# Replacements in an antibody Fv against Killer protein

The target was Killer protein, from Pseudomonadota.

Target sequence: MIKKFRHKGLKRFFDDPRYTDKRGISAIIADRLIVILDALDTIEKAEEMDIVGLYFHGLKGQRKGEYSVRVTGNWRITWRMDGNDVIDLNLEDYH

Starting Fv, numbered sequentially along each chain: VH: QVQLQESGPGLVAPSQSLSITCTVSGFDLSIYVVNWVRQPPGKGLEWLGMILNSKFQLYNSALKSRLSISKDNSKSQVFLKMNSLHTDDTARYYCARVSRSQLGYWGQGTTLTVSS VL: DIVLTQSPASLSASVGETVTITCRASGNIDGELAWYQQKQGKSPQLLVYSASNLEDGVPSRFSGSGSGTQYSLKINSLQPEDFGSYYCQHYNVLPLTFGGGTKLEIK

A model of the two together, with the target as the first chain:
């Protein structure tokens, strides 16, 4: 289950069960975020997010222990696992 | 060694239901995602859907009302069900596992013929 | 949904020739394109991922290229085992879609 966010706009978006509160997130990426967030809320292991089209990978170096999936373009969702729970969920722009 | 093998009924009458089983080995089904793809005779490939777990599945939107995908991790099996079969559902049905976010491992496929 | 249009639909060539197959996407897929080979009666096999990266064990005579909406698969110096069908597939957004295929036949 998703337990903790690092991104306030993403948290507001997720906390609305109809996904209508888009303050602090781009409307263009919202439909893709819904799929990713719904999947993340059901997983028990990060590797389950190796879904076709998401470009799942573990981060390296100073970010070792974080995981990443692609939303669109340079936008990523990143997170850590605490047991079976998703924590530190963030929406990032990679340059 | 990663392997996937489909098994199904071969021939089914229109309006009946299809059930195909994908049996996997060489990987943990609770971790790796399996997808279903079909190919009508002489035509291209069509993605049908995938299963992540009992709470999350995705389906081809054109077929969503007729499709159900489930799995049993302990039996290493993934199941495809399709209701209300038409002759247009005649195809070879494949299960495939993700590798580097692509469909890198494929079963041999099983042929379904929908005919009276 | 993103539509992938492959060209040509079929192609005849001789062993030793070089051929190019194209795949056009109806929207930007940002290099998130794969190529599959399917020999007659067999399952598809992944050749190229991320537009230009060869899957392990794929001969270097295969090369993928492209960006945005335009992608190509090039096969240098065709071998007898290269004849079959080729499909592009995008994974930029769901649903996944495949191109209509290109059938490569021996001349």
């Amino acid at each position: 289950m998703i337990k903790k966010f690092r991104h306030k706009g993403l948290k507001r978006f997720f906390d609305d069960p109809r996904y209508t509160d888009k303050r602090g997130i781009s409307a263009i990426i919202a439909d893709r975020l819904i799929v990713i967030l719904d999947a993340l809320d059901t997983i028990e292991k990060a590797e389950e997010m190796d879904i076709v089209g998401l470009y799942f990978h573990g981060l390296k170096g100073q970010r070792k222990g974080e995981y990443s999936v692609r939303v669109t373009g340079n936008w990523r969702i990143t997170w850590r696992m605490d047991g079976n729970d998703v924590i530190d969920l963030n929406l990032e722009d990679y340059h | 060694q990663v392997q996937l093998q489909e098994s199904g009924p071969g021939l089914v009458a229109p309006s009946q239901s299809l059930s195909i089983t994908c049996t996997v080995s060489g990987f943990d089904l609770s971790i790796y995602v399996v997808n279903w793809v079909r190919q009508p005779p002489g035509k291209g490939l069509e993605w049908l859907g995938m299963i992540l777990n009992s709470k999350f599945q995705l389906y081809n939107s054109a077929l969503k009302s007729r499709l159900s995908i489930s799995k049993d991790n302990s039996k290493s099996q993934v199941f495809l069900k399709m209701n209300s079969l038409h002759t247009d559902d005649t195809a070879r049905y494949y299960c495939a596992r993700v590798s580097r976010s692509q469909l890198g491992y494929w079963g041999q496929g099983t042929t379904l013929t929908v005919s009276s | 949904d993103i539509v992938l249009t492959q060209s040509p639909a079929s192609l005849s060539a001789s062993v030793g020739e070089t051929v190019t197959i194209t795949c056009r996407a109806s929207g930007n897929i940002d290099g998130e394109l794969a190529w599959y080979q399917q020999k007659q009666g067999k399952s598809p096999q992944l050749l190229v991922y991320s537009a230009s990266n060869l899957e392990d064990g794929v001969p270097s005579r295969f090369s993928g290229s492209g960006s945005g909406t335009q992608y190509s698969l090039k096969i240098n110096s065709l071998q007898p085992e290269d004849f079959g069908s080729y499909y592009c597939q995008h994974y930029n957004v769901l649903p996944l879609t495949f191109g209509g295929g290109t059938k490569l036949e021996i001349k």

All structures here were computer models, and the binding outcomes were predicted from them rather than measured.

## Trial 1: VH V98→D + S101→D

V98→D + S101→D in CDR-H3 was predicted to bind more weakly than the starting parent. V98 had rested against target D50 and V52, while S101 hydrogen-bonded to the target Y55 backbone. The variant could not be placed reliably, perhaps because it brought negative charge near target D50.

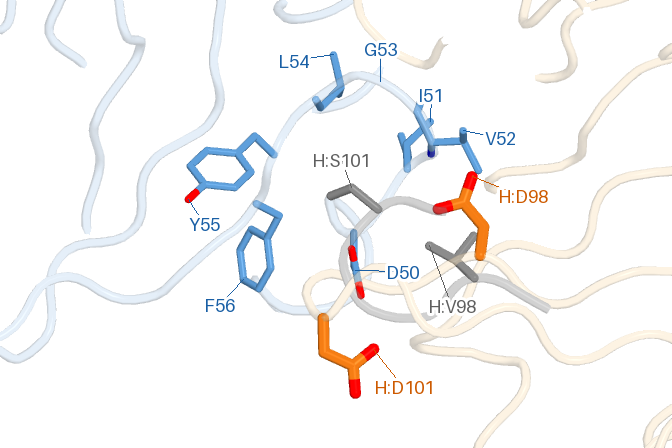
VH V98→D + S101→D overlaid on the parent's pose by target D50 to F56, with old side chains gray, new ones orange and the target blue. Only one of the repeated predictions is pictured each time, with dashes for its possible hydrogen bonds; the text goes by what most predictions agree on, which may be fewer bonds.

## Trial 2: VL G31→N

G31→N in CDR-L1 was predicted to be harmless but no gain. Neither residue held a steady target contact, and small shifts elsewhere brought no net benefit.

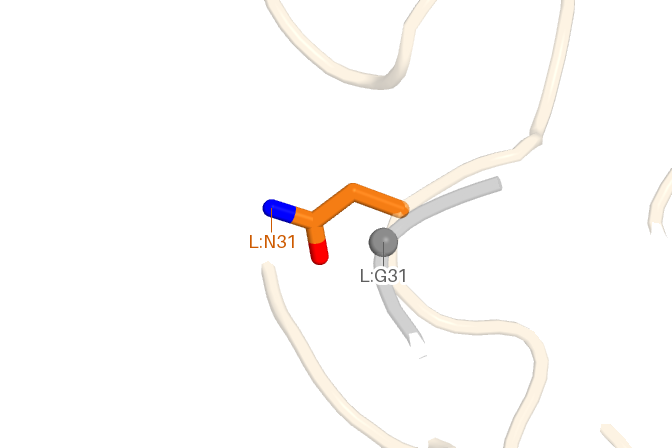
VL G31→N, with no target residue near enough to draw.

## Trial 3: VH V33→N + S101→F

The prediction for V33→N + S101→F was weaker binding. V33, in CDR-H1, had only grazed target E48, D50 and I51. No dependable complex emerged. Phenylalanine lacks the hydroxyl that suited S101 to bonding with target backbone, though either replacement could have been responsible.

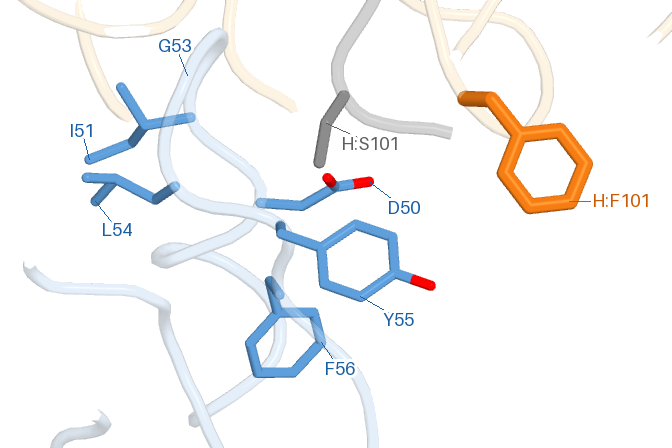
VH S101→F overlaid on the parent's pose near target D50, G53 and Y55.

## Trial 4: VH N53→D + VL Y91→F

This pair, VH N53→D + VL Y91→F, was predicted to be harmful. N53, in CDR-H2, had hydrogen-bonded to the side chain and backbone of target T42, and Y91, in CDR-L3, lay against target G53. The new arrangement was uncertain, but aspartate cannot donate hydrogen bonds as asparagine's amide does.

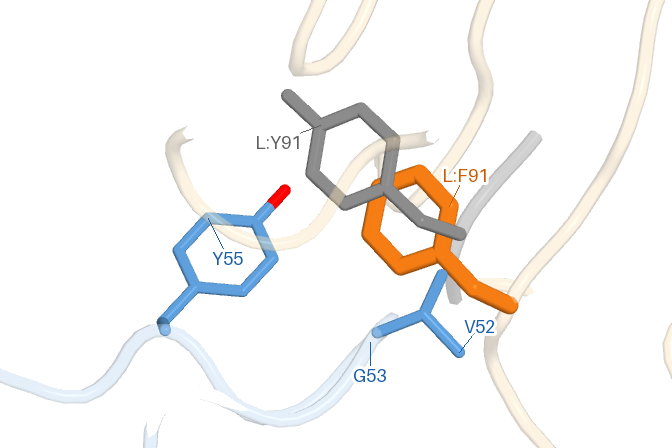
VL Y91→F beside target V52, G53 and Y55.

## Trial 5: VL E32→S

E32→S in CDR-L1 was predicted to bind more tightly and became the parent. A salt bridge to target R70 gave way to a hydrogen bond with the same arginine. VH S101 gained a backbone-to-backbone hydrogen bond with target G53, and VL Y91 reached target V52. The shorter side chain may have let this particular parent settle closer.

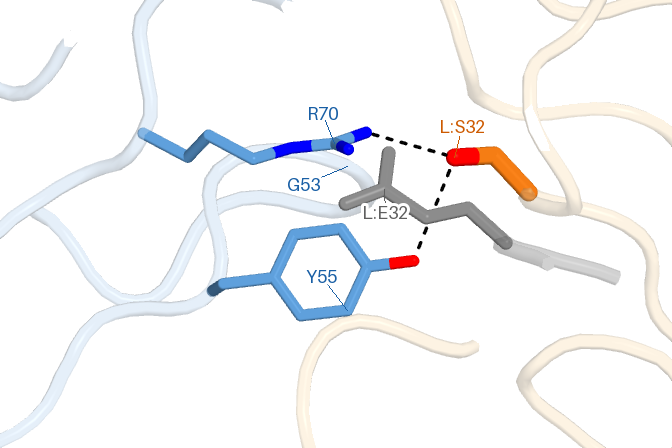
VL E32→S with target G53, Y55 and R70.

## Trial 6: VH L52→Y + S101→T

L52→Y + S101→T was predicted to bind far worse. L52, in CDR-H2, had nestled among target A39, I43, E48 and I51, while S101 bonded to the backbone of target G53 and Y55. The model offered no trustworthy placement. Both replacements added bulk, possibly more than these sites allowed.

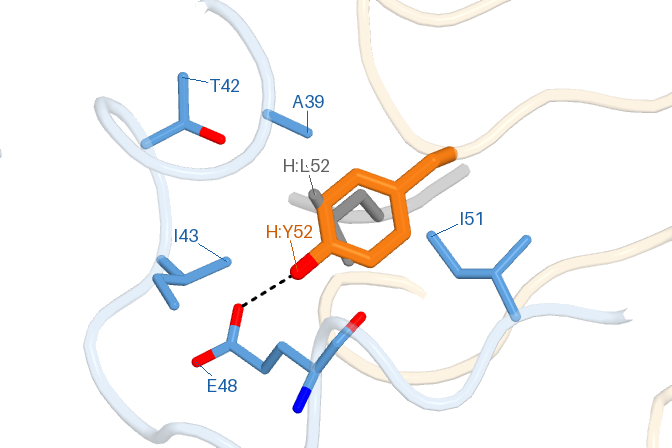
VH L52→Y among target A39, T42, I43, E48 and I51.

## Trial 7: VH V33→T + VL Y91→F

VH V33→T + VL Y91→F was predicted to be advantageous, and both were carried forward. T33 touched the target as lightly as valine had. F91 kept tyrosine's contacts with target V52, G53 and Y55 and added a backbone hydrogen bond to target R32. VH S101 also bonded to target D50.

Neither replacement could be credited alone. Still, F91's acceptance here cast suspicion on VH N53→D in trial 4, albeit on a different parent.

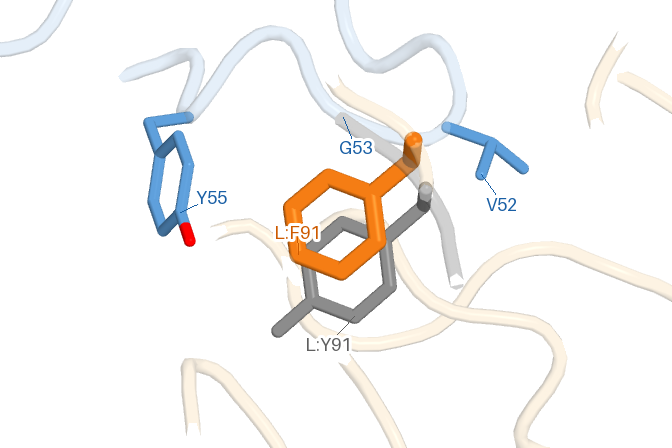
VL Y91→F against target V52, G53 and Y55.

## Trial 8: VH N53→T + F56→Y

Much weaker binding was predicted for N53→T + F56→Y in CDR-H2. N53 had bonded to target T42, and F56 had covered target D38, A39 and T42. With the variant's position unresolved, threonine's shorter reach and tyrosine's extra hydroxyl were both plausible causes.

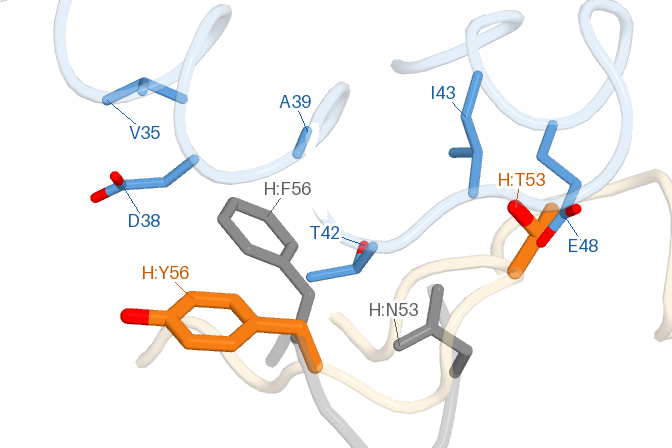
VH N53→T + F56→Y overlaid on the parent's pose near target D38, A39 and T42.

## Trial 9: VH F56→I

F56→I alone was predicted to be severely damaging. The ring had lain along the target helix at D38, A39 and T42, and isoleucine gave no reliable complex. Hydrophobicity was apparently not enough, and the flat aromatic shape probably mattered.

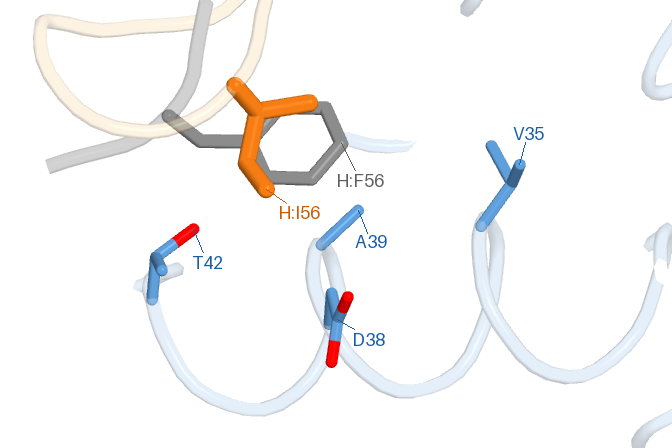
VH F56→I facing target V35, D38, A39 and T42.

## Trial 10: VH K55→E + L103→V

K55→E + L103→V was predicted to bind much more weakly. K55, in CDR-H2, had leaned on target T42, and L103, in CDR-H3, on target V52. The variant's placement was unclear. Reversing a charge near an acidic surface or shortening the leucine could each have contributed.

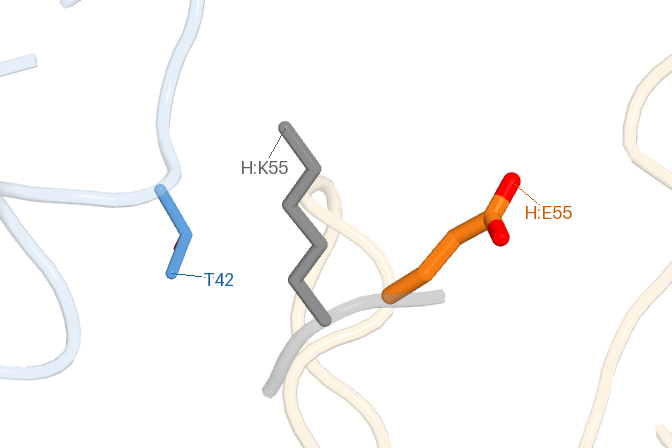
VH K55→E overlaid on the parent's pose beside target T42.

## Trial 11: VL L94→Q + P95→Q

L94→Q + P95→Q in CDR-L3 was predicted to bind far more tightly and became the parent. L94 had pressed against target V35, whereas Q94 only brushed target D31 and V35. Position 95 had no steady contact before or after.

Elsewhere, VH L58 met target V35, the VH R100 backbone bonded to target D50, and VL F91 reached target I51, while some other packing was lost. The glutamines' own contacts did not explain the gain, so a reshaped loop may have reseated the Fv.

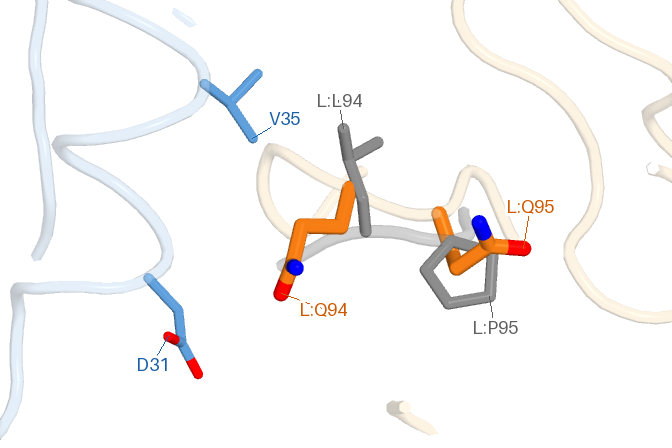
VL L94→Q + P95→Q near target D31 and V35.

## Trial 12: VL G31→N + S32→E

G31→N + S32→E was predicted to be tolerated without improvement, so the parent stayed. Position 31 skimmed target Y55 either way. S32 had by now moved to bond with and rest on target Y55, while E32 formed salt bridges with target R32 and R70. VL S50 picked up a hydrogen bond to target Y55, possibly compensating.

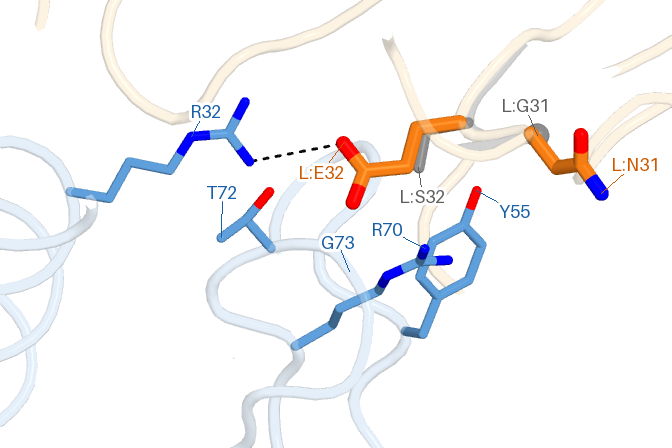
VL G31→N + S32→E with target R32, Y55 and R70.

## Trial 13: VH K55→G

K55→G was predicted to be very harmful. Glycine lost lysine's contact with target T42, although VH S54 moved against it. VH N53 lost its hydrogen bond to the T42 side chain, and VH L52 slid from target A39 and E48 toward I51. Lysine may have helped hold CDR-H2 in place, consistent with trial 10.

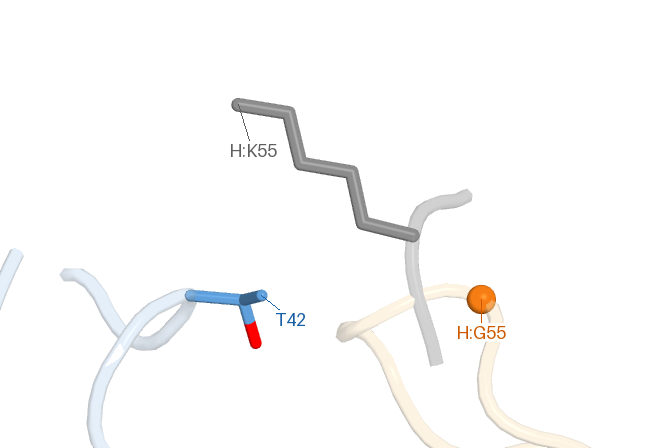
VH K55→G beside target T42.

## Trial 14: VH L52→N + VL N92→V

For VH L52→N + VL N92→V, the prediction was far worse binding. N52 traded leucine's packing on target A39 and E48 for a hydrogen bond to the E48 backbone. V92, in CDR-L3, lost a faint contact with target R32. VL V93 also left target I36 and L54, and VH R100 lost its bond to target D50. The new contacts seemingly could not offset these losses.

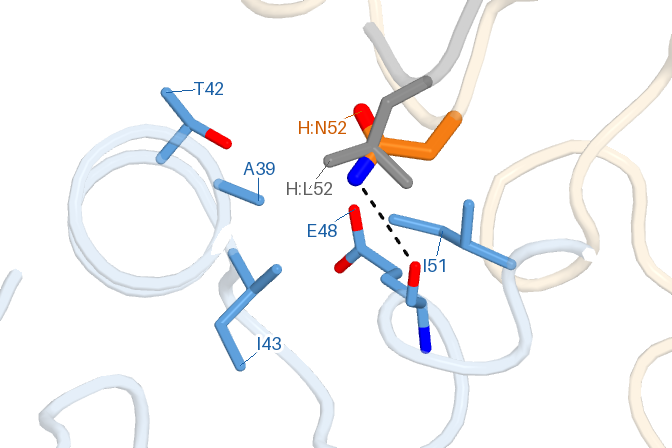
VH L52→N among target A39, T42, I43, E48 and I51.

## Trial 15: VH D28→Y + L52→R

D28→Y + L52→R was predicted to bind much worse. D28, in CDR-H1, had no steady target contact, whereas L52 sat against target A39 and E48. No credible complex resulted. Arginine was the likelier cause, being long and charged for a partly hydrophobic site.

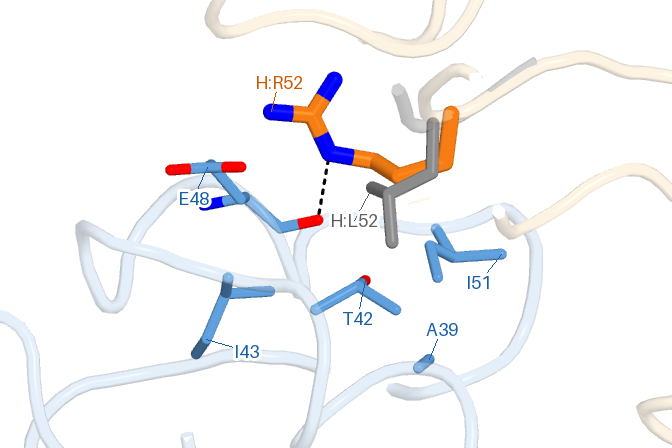
VH L52→R by target A39, T42, I43, E48 and I51.

## Trial 16: VL S32→E

S32→E alone was predicted to bind about as well as the parent and was not kept. It again exchanged serine's contacts with target Y55 for salt bridges to target R32 and R70. Serine's advantage in trial 5 thus seemed to depend on the surrounding residues.

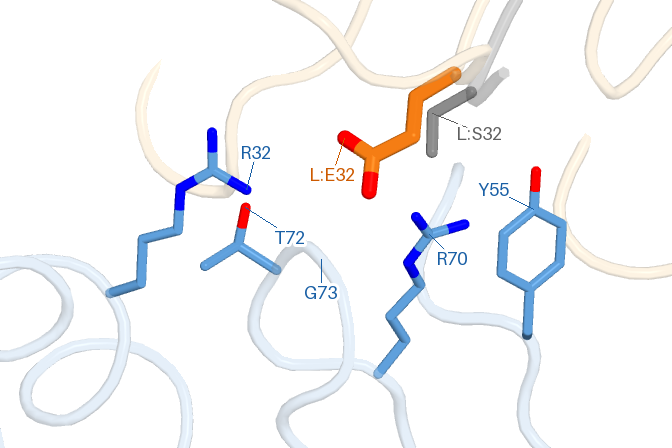
VL S32→E with target R32, Y55 and R70.

## Trial 17: VL G31→N

G31→N left predicted binding essentially unchanged, and the parent stayed. Both residues only skirted target Y55, suggesting a peripheral position.

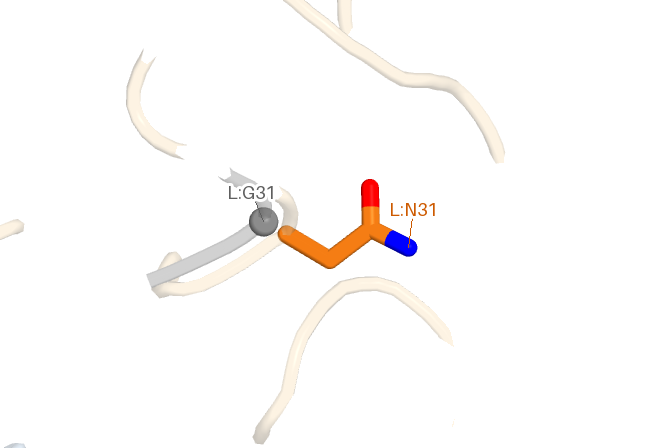
VL G31→N, with no target residue close enough to show.

## The resulting design

The best design came from trial 11 and carried VH V33→T and VL E32→S + Y91→F + L94→Q + P95→Q. Its interface was modeled with confidence, and it was predicted to bind far more tightly than the start.

Final Fv: VH: QVQLQESGPGLVAPSQSLSITCTVSGFDLSIYTVNWVRQPPGKGLEWLGMILNSKFQLYNSALKSRLSISKDNSKSQVFLKMNSLHTDDTARYYCARVSRSQLGYWGQGTTLTVSS VL: DIVLTQSPASLSASVGETVTITCRASGNIDGSLAWYQQKQGKSPQLLVYSASNLEDGVPSRFSGSGSGTQYSLKINSLQPEDFGSYYCQHFNVQQLTFGGGTKLEIK

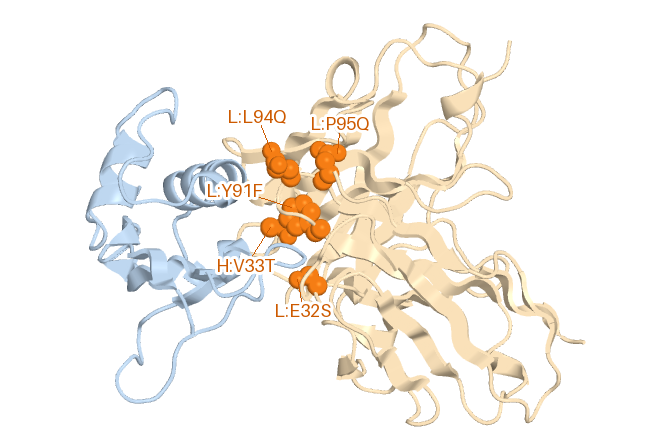
The final complex, with the target pale blue, the binder pale orange and side chains that differ from the start as orange spheres.

## What this target wants from a binder

Along the target helix from V35 to T42, the predictions favored an intact CDR-H2: a compact hydrophobic leucine at VH 52, a hydrogen-bonding amide at VH 53, lysine at VH 55 and a flat phenylalanine at VH 56. Every variant altering these was predicted to bind worse, though only K55→G and F56→I were tested alone.

At the target loop from D50 to F56, the models favored small, polar VH S101 for hydrogen bonds, with hydrophobic VH V98 and VL F91, V93 and L96 packing around target V52 and L54. Glutamines at VL 94 and 95 were favored as a pair, while VL 31 and, in the final context, VL 32 accepted the alternatives tried.

The predictions argued against acidic or bulkier CDR-H3 residues facing that loop, and against large or polar residues at VH 52, although that evidence came from paired replacements.